Tracing a nanobody interface with a Paenibacillus DUF2642 protein

The starting design was a 119-residue nanobody set against a DUF2642 domain-containing protein from Paenibacillus. All structures and binding effects described here came from computation rather than experiment.

Target sequence (possibly one domain of the protein): MYYEAGRPTMPMSSATAVPPGKYMYTPELPHLMQALRPTYWVVTEPVFMDHLLMHVDQKIRLETAAGPLAGTLAGVAVDHVQIDVNGVPHHVRLSQIVYFTKA

Starting nanobody: QVQLQESGGGLVQAGGSLRLSCAASGSTSNIRRMGWYRQAPGKLRELVAAILSSGSTKYADSVKGRFTISRDNAKNTVYLQMNSLKAEDTAVYYCNALQLRGVSFIRYWGQGTQVTVSS

The predicted pose of the binder on its target:
Amino acid sequence: MYYEAGRPTMPMSSATAVPPGKYMYTPELPHLMQALRPTYWVVTEPVFMDHLLMHVDQKIRLETAAGPLAGTLAGVAVDHVQIDVNGVPHHVRLSQIVYFTKA
Amino acid sequence: QVQLQESGGGLVQAGGSLRLSCAASGSTSNIRRMGWYRQAPGKLRELVAAILSSGSTKYADSVKGRFTISRDNAKNTVYLQMNSLKAEDTAVYYCNALQLRGVSFIRYWGQGTQVTVSS
Repeated sequence: MYYEAGRPTMPMSSATAVPPGKYMYTPELPHLMQALRPTYWVVTEPVFMDHLLMHVDQKIRLETAAGPLAGTLAGVAVDHVQIDVNGVPHHVRLSQIVYFTKA
Repeated sequence: QVQLQESGGGLVQAGGSLRLSCAASGSTSNIRRMGWYRQAPGKLRELVAAILSSGSTKYADSVKGRFTISRDNAKNTVYLQMNSLKAEDTAVYYCNALQLRGVSFIRYWGQGTQVTVSS
């Protein structure tokens, strides 16, 4: 790759669609991606999080990719929850939850 | 930080009513749930009612039909209208808020207000 007078120009963005989930596209997103250089991305599910928030401190049953868990929903974050099963905290990634119900 | 201030507790006869208020102040953006918990002596704190910023509500089975939670978004204030009070409703009532700060929900608690229902 030559960098003096003939340095190749990369297209700023090839993103042509709104990212999946609840993320809203902005025309400034390609520039923000370059300027920020994020270490990682987290896809948020705000409506699913609202349902979880309604059950904080309540007993629920999670159906996870590793099987069911039943316990008290102790915490919510954008990428995972804490469910306390018999006093033992379990941190379950949102991406690994198929659904939840009241326990 | 969010500060929660409860008011409206007191002594009331069974069958009576009270209205609790909780005002949130400070950095109140992104509060996604507000609600009321209660704790009677020797018992665990339990959720009584919650309201999401969307307006959706949830109630403990023991208070359904008697208690109503509502919210005044302009004042960042949540109310608990408690009707047909029973002796078993006697407890300290705590306001609670869940705020999205960064990537996690942060819990805030008020100091509590005593509700005493006499027979």

Residues are numbered sequentially along each chain, not by an antibody scheme. The nanobody sat across a helical stretch of the target and the strands and loops beside it. In CDR1, R32 formed a salt bridge with target D50, and R33 hydrogen-bonded to the backbone of target L53. In CDR2, L52 and K58 lay against target M54, while framework residues Y37 and L47 met target D57 and Q58, respectively. CDR3 ran along the target chain, making backbone hydrogen bonds with V76 and V78 and placing F105 in a hydrophobic patch.

Trial 1 introduced R32W/S56D/L98I/F105S. R32 had paired with target D50, S56 had grazed target M54, L98 had rested on target V56, and F105 had covered target M49, L53 and V76. The combination was predicted to impair binding severely. No reliable pose emerged. Losing both a salt bridge and a large hydrophobic side chain was a plausible cause, but the four mutations could not be judged separately.

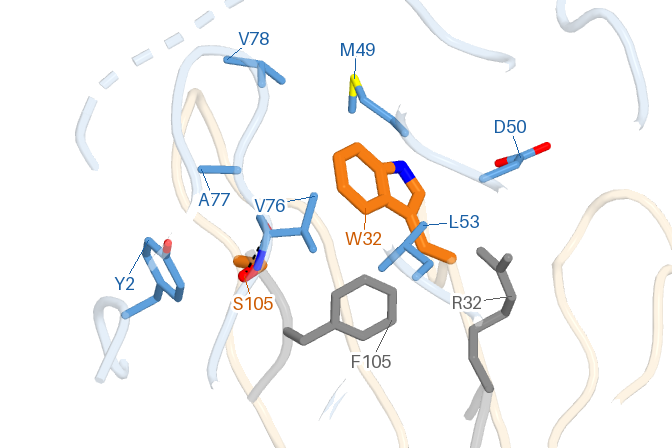
F105S and R32W near target M49, D50, L53 and V76, with old side chains in gray, new ones in orange and target residues in blue. Only one of the repeated predictions is pictured each time, with dashes for its possible hydrogen bonds; only those that persist from model to model count as bonds in the text.

Trial 2 made S56W in CDR2, where the serine had only brushed target M54. The variant was expected to be a stronger binder and became the running best. The tryptophan lay against target D50 and H51, suggesting that its broad ring covered helix surface that serine was too short to reach.

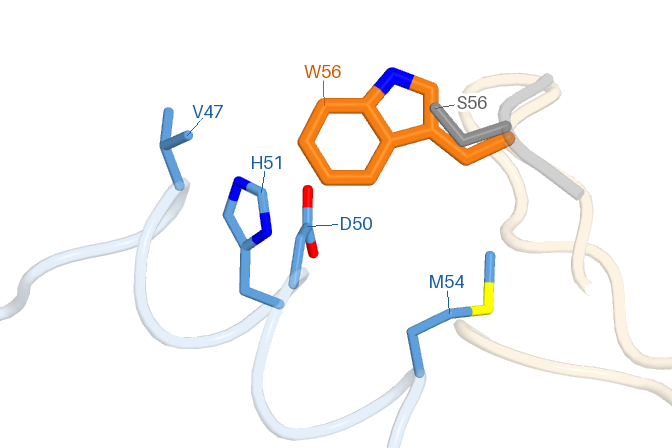
S56W beside target V47, D50, H51 and M54.

Trial 3 tested R107V in CDR3. The arginine had formed a salt bridge with target D57 and a hydrogen bond to the backbone of target A74. The predicted effect was strongly negative. Valine made no lasting contact with the target, presumably because a short, uncharged side chain could replace neither interaction.

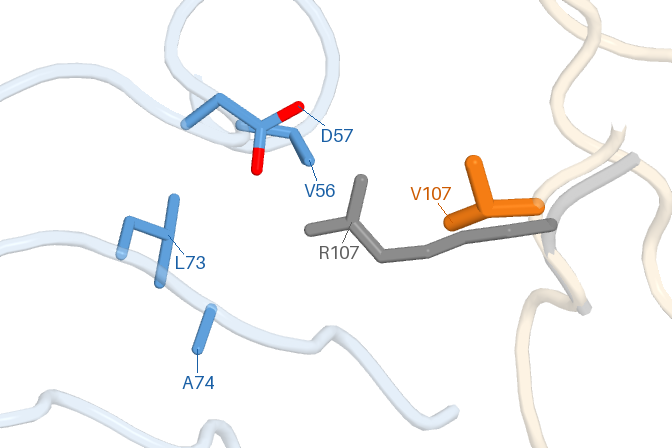
R107V near target V56, D57 and A74.

Trial 4 made S54K, at a CDR2 serine with no consistent target contact. This mutation was predicted to be beneficial and was carried forward. The lysine formed a salt bridge with target D50, already the partner of binder R32. Its length and positive charge probably let an idle position engage that acidic side chain.

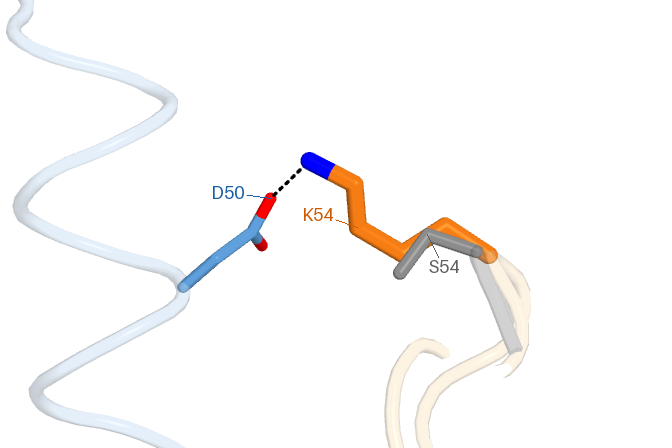
S54K with target D50.

Trial 5 tried L100K in CDR3, where the leucine had lightly touched target V78. The change was expected to hurt and was dropped. Lysine made the same faint contact, but the backbone hydrogen bond between binder F105 and target V76 disappeared. The mutation may therefore have disturbed the way the loop lay along the target.

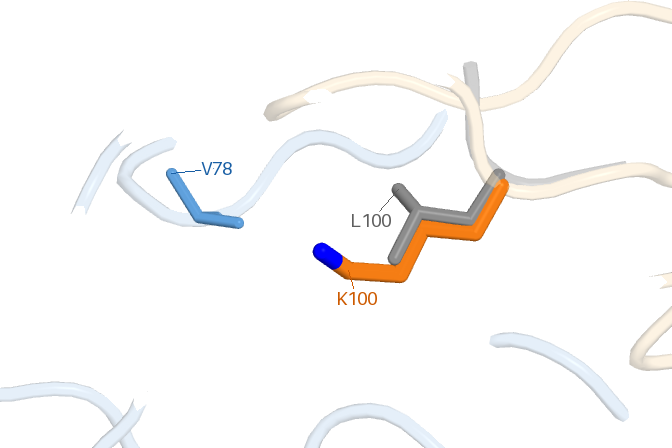
L100K near target V78, with the old binder laid onto the new pose.

Trial 6 made L52Y. This CDR2 leucine had nestled against target D50 and M54. The mutation was predicted to be highly deleterious, and the complex could no longer be modelled with confidence. One possibility was that the space against the helix accommodated leucine but not a longer, rigid aromatic side chain.

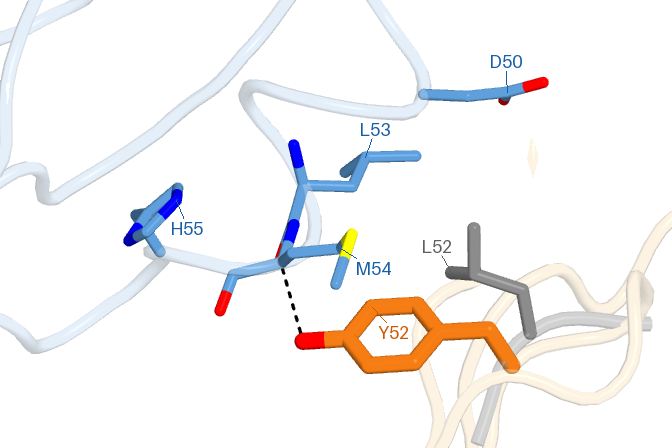
L52Y among target D50, L53, M54 and H55.

Trial 7 restored the original serine with W56S. In the running best, the tryptophan had been touching target D50, H51 and M54. The variant was expected to be a weaker binder, so tryptophan stayed. Serine only skimmed M54, and binder K58 lost a contact with target Q58. The reversal agreed with trial 2 and supported the value of a large side chain here, even with K54 present.

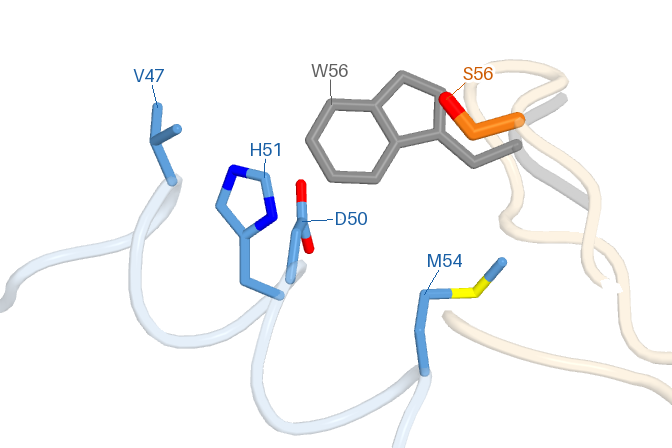
W56S beside target V47, D50, H51 and M54.

Trial 8 made V103G in CDR3. The valine had leaned on target V78 and shared a backbone hydrogen bond with it. The mutation was predicted to improve binding and joined the running best. Glycine kept the hydrogen bond while giving up the side-chain contact, and binder L52 gained a contact with target L53. Glycine's flexibility may have let the nanobody settle more comfortably, although the contacts did not establish this.

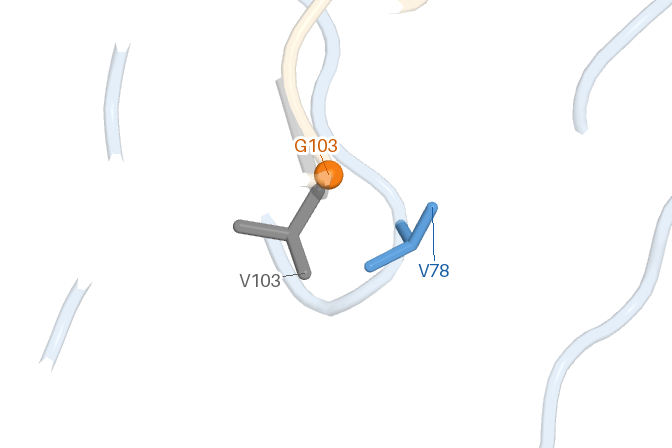
V103G next to target V78.

Trial 9 tested L100S, again at the leucine that just reached target V78. The variant was expected to be a much weaker binder. Serine had no persistent target contact, but so small a loss hardly explained the result. Since lysine had also been unfavorable, the hydrophobic leucine may have helped support the shape of CDR3.

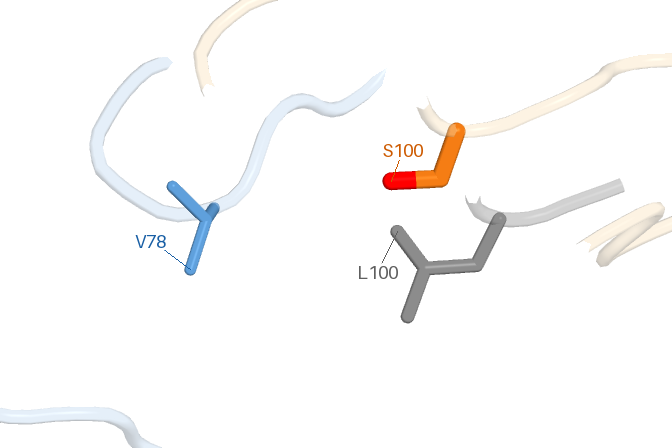
L100S near target V78.

Trial 10 combined N30R/S104R/I106V/R107K. N30 and I106 had made no regular target contact, S104 had grazed target V76 and A77, and R107 had engaged target D57 and A74. The predicted effect was positive, and all four mutations were carried forward. R104 now rested on target A77, K107 preserved both the salt bridge and the hydrogen bond, and R30 and V106 remained without steady contacts. Elsewhere, binder L47 regained its contact with target Q58, while binder L52, W56 and K58 lost contacts with target L53, M54 and Q58, respectively. No single mutation could be credited, though lysine appeared able to do arginine's job at position 107.

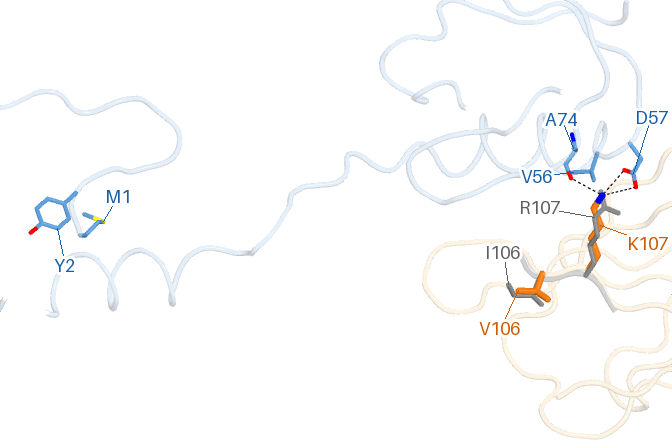
R107K and I106V, with target M1, Y2, V56, D57 and A74.

Trial 11 made F105Y. The phenylalanine had sat against target M49, L53 and V76, with its backbone hydrogen-bonded to V76. The mutation was predicted to be neutral, and the running best kept phenylalanine. Tyrosine retained the L53 and V76 contacts and the hydrogen bond but lost M49, while binder R32 gained a hydrogen bond to the backbone of target P46. The shared aromatic ring probably preserved most of the fit.

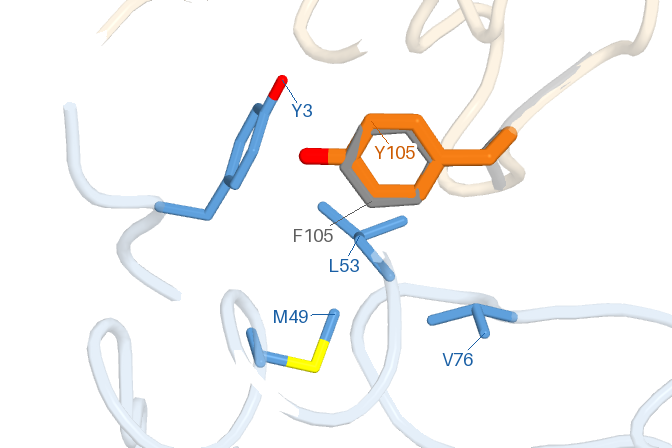
F105Y among target Y3, M49, L53 and V76.

Trial 12 tried F105M, replacing the same ring on target M49, L53 and V76. This substitution was predicted to impair binding. Methionine kept the backbone hydrogen bond but lay against target V56 and G75 instead, and binder R104 lost its contact with target A77. Hydrophobicity alone seemed insufficient, as the slender, flexible chain did not occupy the patch that both aromatic rings had covered.

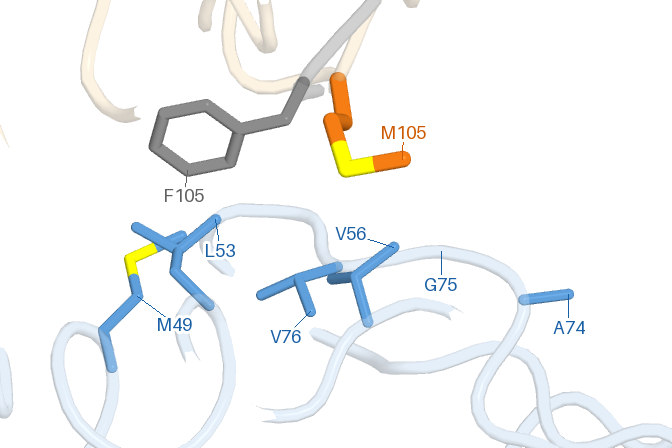
F105M with target M49, L53, V56, G75 and V76.

Trial 13 made K107F, at the lysine that had bound target D57 and the backbone of target A74. It was expected to hurt badly. Phenylalanine touched target V56, but both polar interactions vanished, as did the contact between binder L47 and target Q58. Together with R107V, this suggested that neither a small nor a large hydrophobic group could stand in for a long, positively charged one.

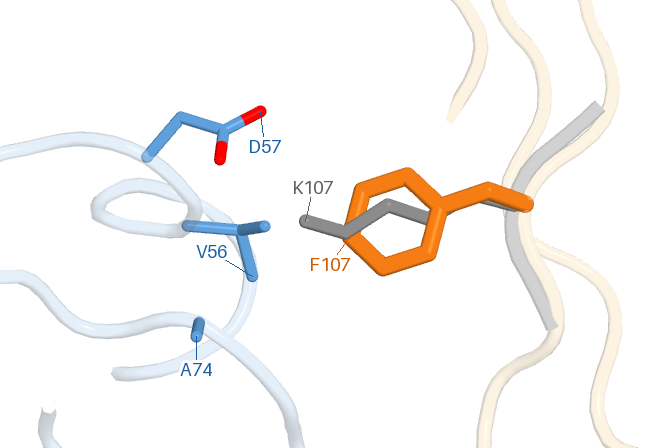
K107F near target V56, D57 and A74.

Trial 14 introduced R32Y/L98F/G103A/F105Q. R32 had contacted target D50 and L53, L98 had touched target V56, G103 had hydrogen-bonded to target V78, and F105 had occupied its hydrophobic patch. The set was predicted to be strongly deleterious and yielded no trustworthy pose. As in trial 1, both the charge at position 32 and the ring at 105 were removed, a likely but unisolated cause.

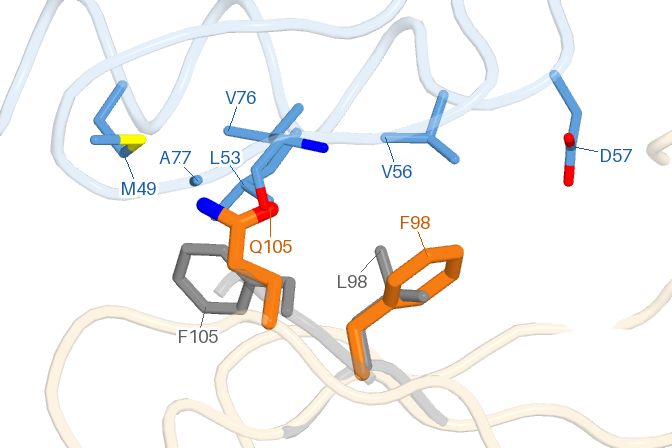
F105Q and L98F near target M49, L53, V56 and V76, with the variant laid onto the earlier design's pose.

Trial 15 made T57E in CDR2, where the threonine had been in marginal contact with target M54. The predicted effect was negligible, and the mutation was not kept. Glutamate was equally peripheral, although binder W56 regained contact with target M54. The position probably lay too near the edge for the new charge to matter.

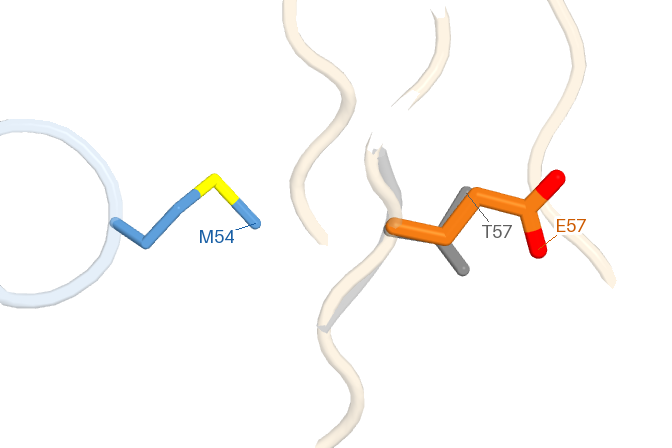
T57E near target M54.

Trial 16 combined R33K/W56Q/R104E/F105L. R33 had hydrogen-bonded to target L53, W56 had covered target V47, D50 and H51, R104 had touched target A77, and F105 had lain on target M49, L53 and V76. The variant was expected to be a far weaker binder, and its placement on the target was uncertain. Removing two aromatic contacts while reversing a charge may have been too much, but the individual costs remained unknown.

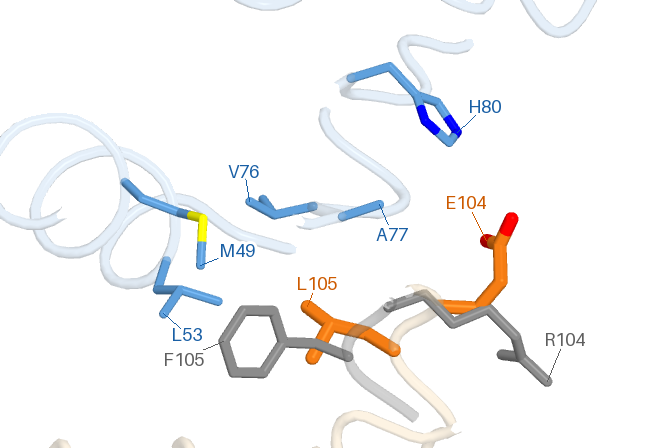
F105L and R104E near target M49, L53, V76 and A77.

The best design overall was the one from trial 10, carrying N30R/S54K/S56W/V103G/S104R/I106V/R107K. It was expected to be a much stronger binder than the start, and its interface was modelled with confidence.

Final nanobody: QVQLQESGGGLVQAGGSLRLSCAASGSTSRIRRMGWYRQAPGKLRELVAAILSKGWTKYADSVKGRFTISRDNAKNTVYLQMNSLKAEDTAVYYCNALQLRGGRFVKYWGQGTQVTVSS

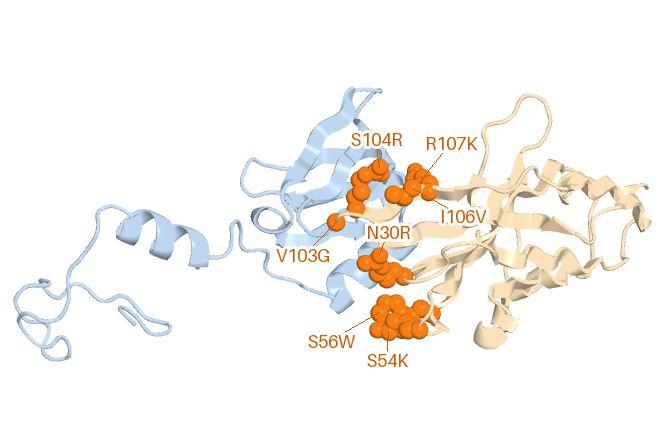
The whole final complex, with the target in pale blue, the binder in pale orange and side chains that differ from the start as orange spheres.

For this target, the predictions favored positive charges facing two aspartates: lysine at binder position 54, alongside R32, for target D50, and lysine or arginine at binder 107 for target D57 and the A74 backbone. They also favored two aromatic groups, tryptophan at binder 56 against the target helix and phenylalanine or tyrosine at binder 105 against target L53 and V76. Leucine was preferred at binder 52 and 100, and glycine over valine at 103, with CDR3 keeping its backbone hydrogen bonds to target V76 and V78. Binder R33, Y37, L47, K58, L98 and R104 completed the interface but were never varied alone. The predictions argued against hydrophobic replacements at binder 107, methionine at 105, tyrosine at 52, serine at 56, and polar or charged residues at 100, even though that position hardly touched the target.